User: The target is a DUF4160 domain-containing protein from Methylobacterium: MCPGGDPRVPTIQRFDGFKACLYADDETSPHVQVLSAEWEAKIRLDDLTVMVGEIDRRALEVFRRWASEPGTARMLRERWSALNERG
The starting nanobody, numbered sequentially along its chain, is: QVQLQESGGGLVQPGGSLRLSCAASGDVSSIRIMGWYRQSPGKQRELVATILRSGEALHVYSVKGRFTISRENAKNAWYLQMNSLKPEDTGVYYCHALTRRGEESWGQGTQVTVSS

Predicted starting complex, target first:
């Protein structure tokens, strides 16, 4: 379940054993939430480092490869901007 | 303030094709990001494809090469062409709009069933 258990926070990408979500929150740094049954973390979009939480090393590698694709990087930033920046 | 209506779902055999349509009304000029999501039984809703106002599109790995999102500016509509359908594509497909003010709108969903 994406954070908060809110069904309106959908998965933006599913991986083997974990998933990524992007939602509005009070953090000033653009980020994506990643989670599995056993861990969760917030990953900073600017440099793909772990801001908060824990993530398995293999999952972090998979996530970084995906998030580094130019189209993915642009989509994530556009989505963050729309959700968290005023109009 | 944006209303969305999907159409085009149905029952299809593996390897078949469907084309989903989403029509937007209301404050359509505020829409910044358009997309398609799907929800399989027992799972959370997940992104399938998204397209920016610029026309740049992104498709998730599981559908790359098989599905194509597109938009038609004059009709305030976007589409999902689904080719080479597989049973794991079965689910309810939702169109989605995200406005420049951060407001999200969802359609009611259209069922896609891929089975022998």

Expert: All structures and binding outcomes here are computed predictions, without experimental support.

User: Explain what I33F does to binding.

Expert: It greatly impairs predicted binding, so the starting design stays. In CDR1, Ile33 rests against the target's helical Glu78 and Arg79. Phenylalanine leaves no reliable pose, perhaps because its ring is too bulky there.

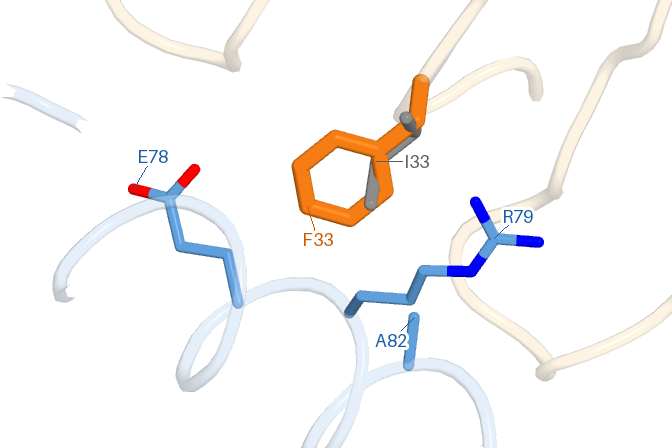
I33F beside target Glu78, Arg79 and Ala82, with the old side chain gray, the new one orange and target residues blue. Dashes in these pictures mark polar contacts in a single prediction; the description keeps to bonds found in a majority of the models.

User: Does R32Y give the target a stronger partner than the running best?

Expert: Yes, a stronger predicted partner, which becomes the running best. This CDR1 position trades a salt bridge with target Glu78 and a hydrogen bond to Ser81 for packing against Ala82. Binder Leu52 and Arg53 gain contacts while Glu56 and Leu58 lose some, so the benefit may partly reflect CDR2 resettling.

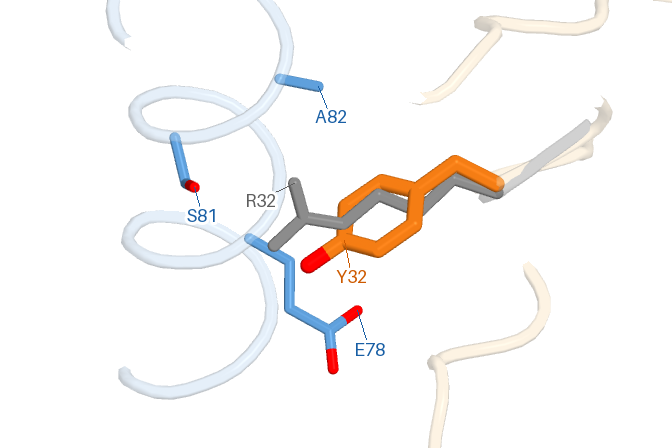
R32Y with target Glu78, Ser81 and Ala82.

User: What does T50G+L58G do to binding?

Expert: It severely weakens modelled binding and is dropped. In CDR2, Thr50 hydrogen-bonds to target Arg79, and Leu58 covers target Gly71 and Met75. The glycines remove both side chains and probably loosen the backbone. No dependable pose emerges, and neither replacement can be blamed alone.

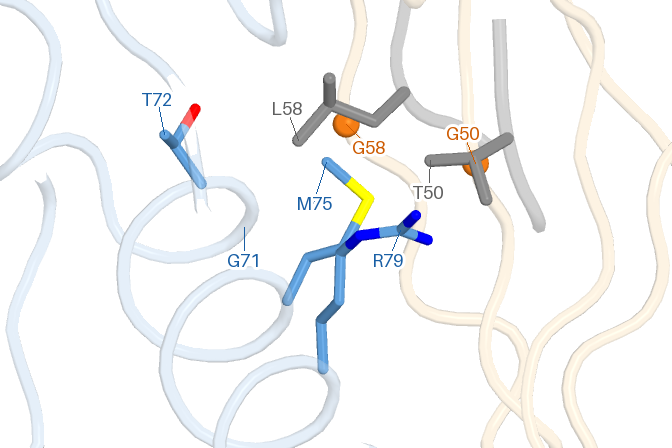
T50G+L58G with target Gly71, Thr72, Met75 and Arg79.

User: Explain what I33F does now that the binder carries Tyr32.

Expert: It impairs predicted binding, so Ile33 stays. The nanobody docks differently, with Phe33 against target Gly71, Thr72 and Met75 instead of Glu78 and Arg79. This again suggests that the ring fits poorly in isoleucine's place.

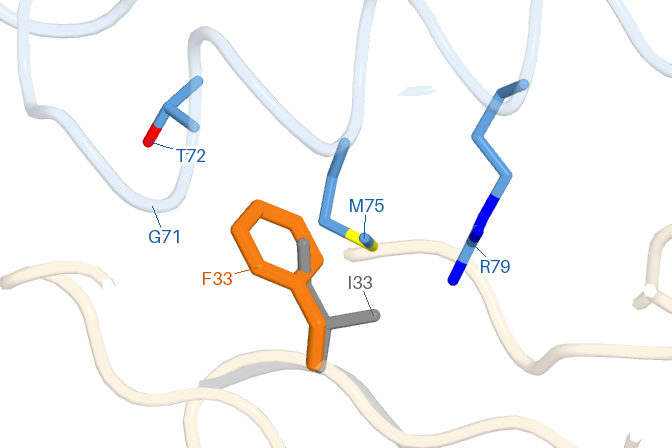
I33F with target Gly71, Thr72, Met75 and Arg79, the old binder overlaid on the new pose.

User: Could you check whether Y32F makes a stronger partner?

Expert: It makes a far weaker one in the prediction, with no trustworthy pose, and is discarded. Binder Tyr32 lies against target Ala82, and phenylalanine removes only its hydroxyl. That packing contact does not explain so large a loss.

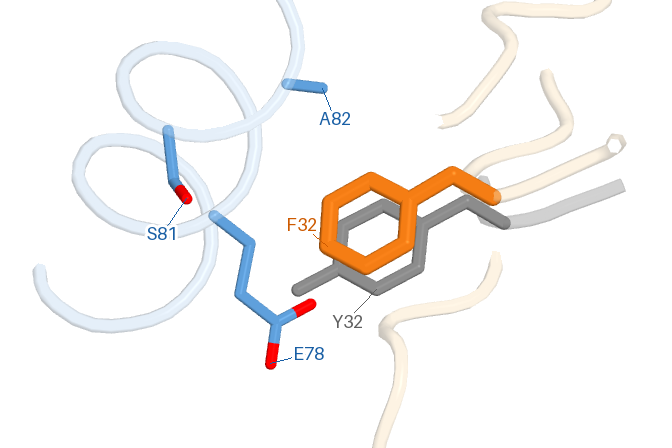
Y32F with target Glu78, Ser81 and Ala82.

User: What does L98V do to binding?

Expert: It sharply weakens computed binding and is not kept. In CDR3, Leu98 only grazes target Arg79, Ala82 and Leu83. Valine yields no convincing pose, possibly because a shorter side chain cannot reach that patch.

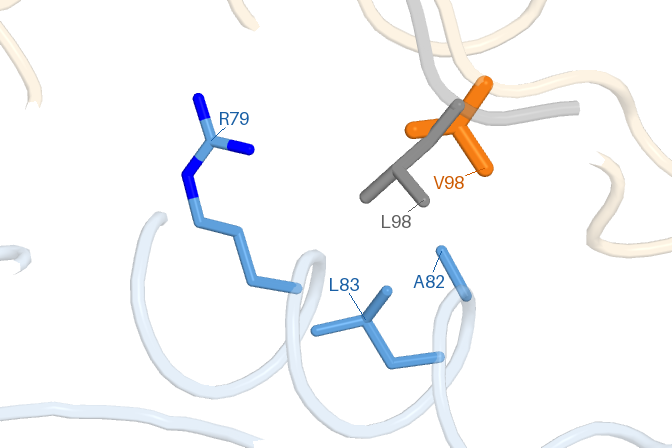
L98V with target Arg79, Ala82 and Leu83.

User: Explain the effect of R53K.

Expert: It impairs predicted binding, so Arg53 stays. This CDR2 arginine has both a backbone hydrogen bond and a packing contact with target Glu78. Lysine preserves the bond and the positive charge but loses the packing, which may account for the decline.

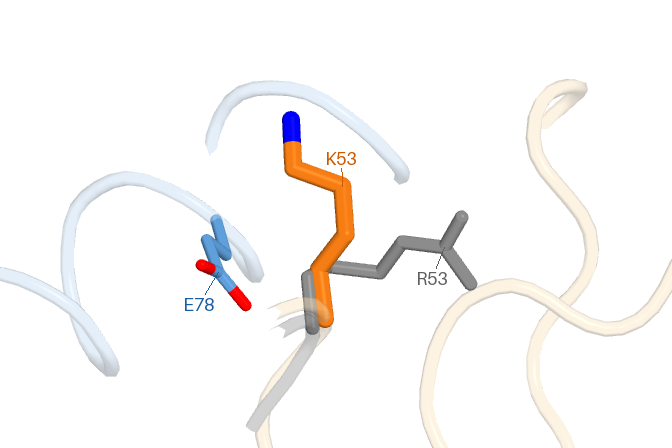
R53K with target Glu78.

User: Does L52F+R100T give the target a stronger partner?

Expert: No, a much weaker one is predicted, and the pair is dropped. In CDR2, Leu52 nestles against target Gly71, Met75 and Glu78, while Arg100 in CDR3 brushes target Ala82, Glu85 and Gly87. The variant cannot be placed reliably. Crowding by the ring or loss of the arginine could be responsible.

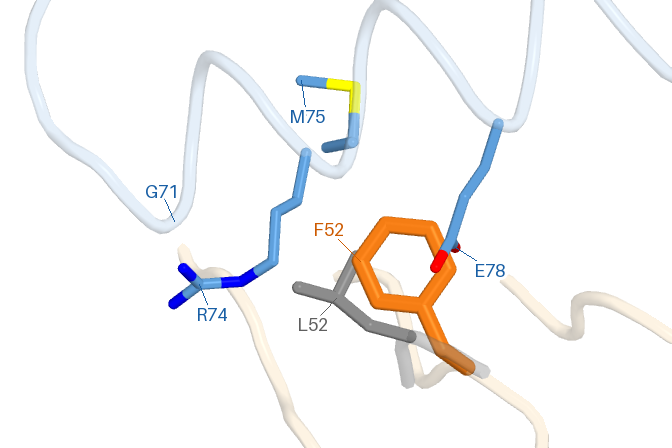
L52F with target Gly71, Arg74, Met75 and Glu78, the variant overlaid on the earlier pose.

User: What does L58A do to binding?

Expert: It greatly weakens modelled binding and is rejected. Alanine is probably too small to cover target Gly71 and Met75 as binder Leu58 does, and no credible pose remains, even with binder Thr50 intact.

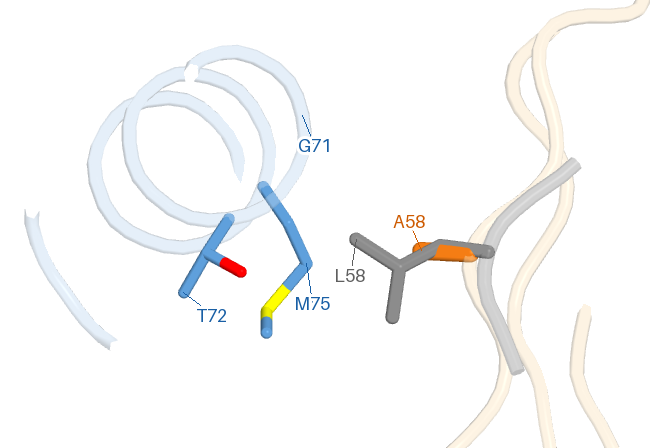
L58A with target Gly71, Thr72 and Met75, the variant overlaid on the earlier pose.

User: Explain what R53M does.

Expert: It impairs computed binding, so the binder keeps Arg53. Methionine loses both the backbone hydrogen bond and the packing with target Glu78, and finds no lasting substitute. A nonpolar side chain seems a poor match for this acidic neighbor.

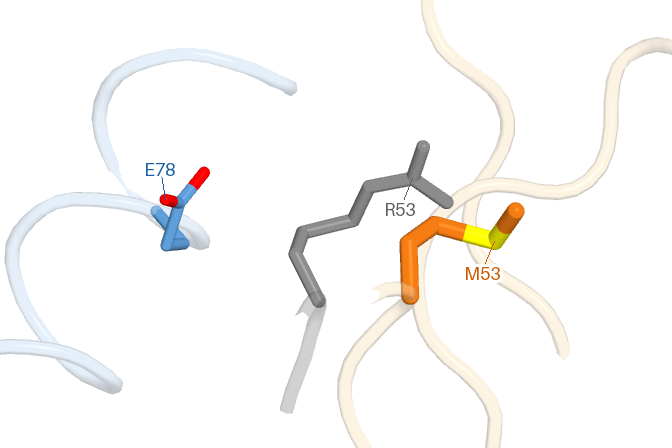
R53M with target Glu78.

User: Is E56P a stronger partner than the running best?

Expert: No, it is predicted to be far weaker and is set aside. In CDR2, Glu56 forms a salt bridge with target Arg74. Proline removes the charge and constrains the backbone, and either could explain why no reliable pose appears.

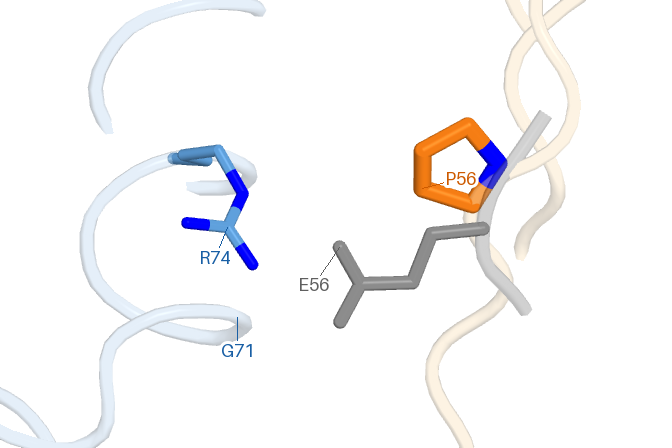
E56P with target Gly71 and Arg74, the variant overlaid on the earlier pose.

User: What does L52Q do to binding?

Expert: It severely weakens predicted binding, so Leu52 stays. Glutamine puts a polar amide where leucine meets target Gly71, Met75 and Glu78, and the docking becomes uncertain. This spot appears to prefer a hydrophobic side chain.

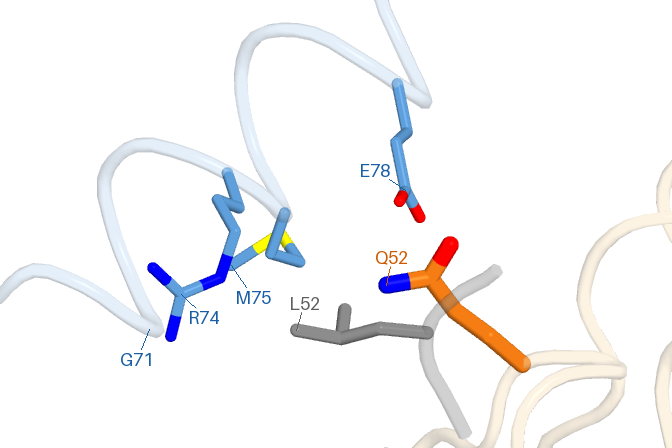
L52Q with target Gly71, Arg74, Met75 and Glu78, the variant overlaid on the earlier pose.

User: Explain what R53S+L58Y does to binding.

Expert: It enhances predicted binding, and both replacements join the running best. Binder Ser53 keeps the backbone hydrogen bond to target Glu78 and swaps packing for another hydrogen bond. Binder Tyr58 still covers target Gly71 and Met75, adds Thr72 and hydrogen-bonds to Trp66. Elsewhere, binder Leu52 gains target Arg74, while binder Ile33 loses target Arg79. The new hydrogen bonds plausibly help, but this round isolates neither replacement.

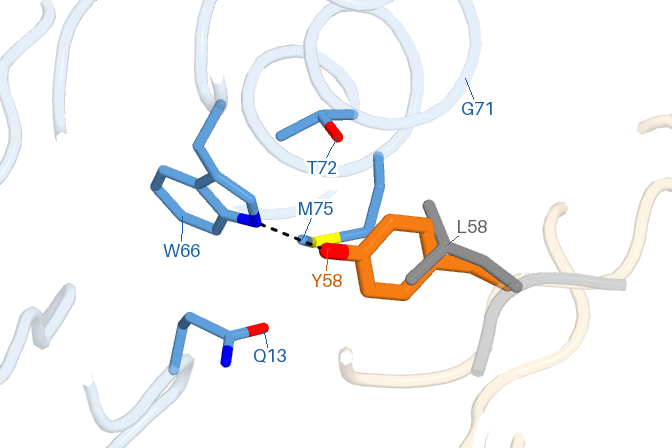
L58Y with target Gln13, Trp66, Gly71, Thr72 and Met75.

User: Could you check whether L98M makes a stronger partner?

Expert: It does in the prediction, and it becomes the running best. Binder Leu98 now contacts target Ala82 and Leu83, whereas Met98 contacts only Leu83. Flexible methionine may fit that hydrophobic neighbor better, though the contacts alone do not explain the gain.

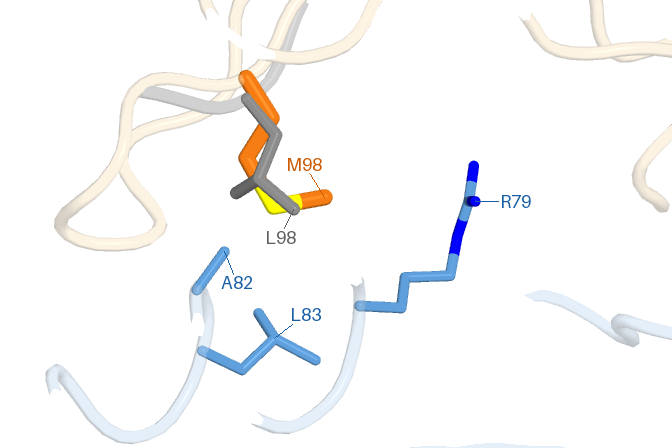
L98M with target Arg79, Ala82 and Leu83.

User: What does G102T do to binding?

Expert: It drastically weakens modelled binding and is dropped. In CDR3, Gly102 makes a backbone-to-backbone hydrogen bond with target Ala82. Threonine gives no dependable pose, perhaps because its branched side chain obstructs that close approach.

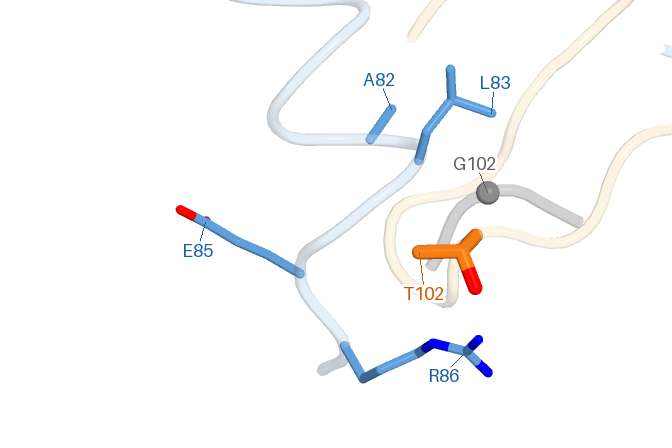
G102T with target Ala82, Leu83, Glu85 and Arg86.

User: Explain the effect of R100Q.

Expert: It greatly impairs predicted binding, so Arg100 stays. Arginine skims target Ser81, Ala82 and Glu85, while glutamine skims Ala82 and Arg86. Binder Leu52 and Glu56 gain packing, and Tyr58 trades contact with target Gly71 for a hydrogen bond to Gln13. These shifts hardly explain the loss, though removing a positive charge near target Glu85 might contribute.

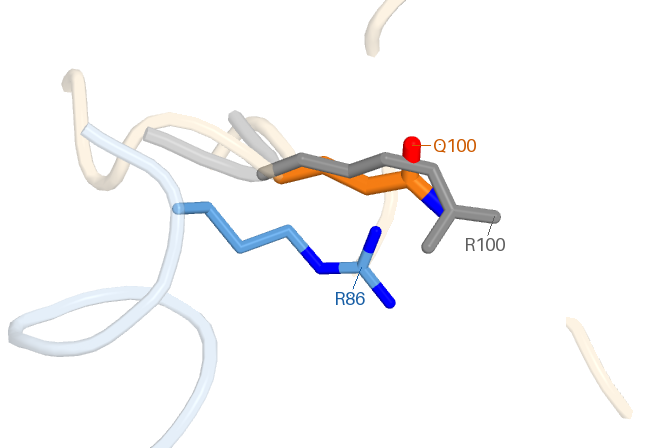
R100Q with target Arg86.

User: Does V28I+Y32R give the target a stronger partner?

Expert: No, a weaker one is predicted, and neither is kept. CDR1 position 28 has no persistent target contact either way. Binder Arg32 retains tyrosine's packing against target Glu78 and Ala82, adding a salt bridge to Glu78 and a hydrogen bond to Ser81. However, binder Leu52 loses target Arg74 and Met75, and binder Ser53 loses its backbone bond to Glu78. Those losses may outweigh the gains, including new contacts by binder Leu52, Glu56 and Tyr58, but the replacements are not separated here.

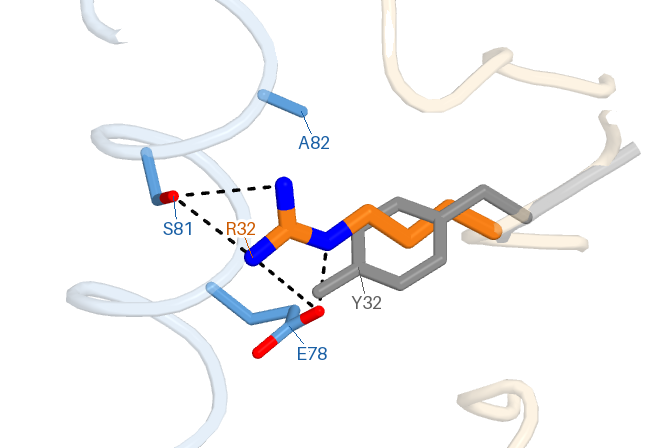
Y32R with target Glu78, Ser81 and Ala82.

User: Which design is best overall?

Expert: The one carrying R32Y+R53S+L58Y+L98M is predicted to bind far better than the start, with moderate confidence in its interface.
Its sequence is: QVQLQESGGGLVQPGGSLRLSCAASGDVSSIYIMGWYRQSPGKQRELVATILSSGEAYHVYSVKGRFTISRENAKNAWYLQMNSLKPEDTGVYYCHAMTRRGEESWGQGTQVTVSS

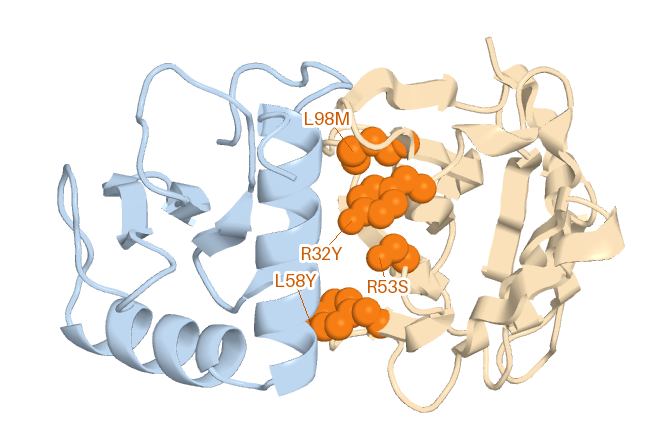
The whole final complex, with the target pale blue, the binder pale orange and side chains that differ from the start as orange spheres.

User: What does this target want from a binder?

Expert: The predictions favor hydrophobic and aromatic packing along the target's helical surface from Gly71 to Leu83, supplied by binder Tyr32, Ile33, Leu52, Tyr58 and Met98. Polar links accompany it, with binder Ser53, Glu56 and Tyr58 meeting target Glu78, Arg74 and Trp66, respectively. In CDR3, the predictions also favor keeping the charged Arg100 and the tiny Gly102.

The modelled framework contributes too, through positions these rounds leave untested. Binder Arg45 and Leu47 pair with the backbone of target Thr11, while binder Tyr37, Gln44, Glu46 and Tyr61 make polar contacts with target Arg79, Lys19, Arg14 and Glu69, respectively.

On the binder, the predictions disfavor shrinking positions 58 or 98, phenylalanine at 32 or 33, glutamine at 52 or 100, lysine or methionine at 53, proline at 56 and threonine at 102.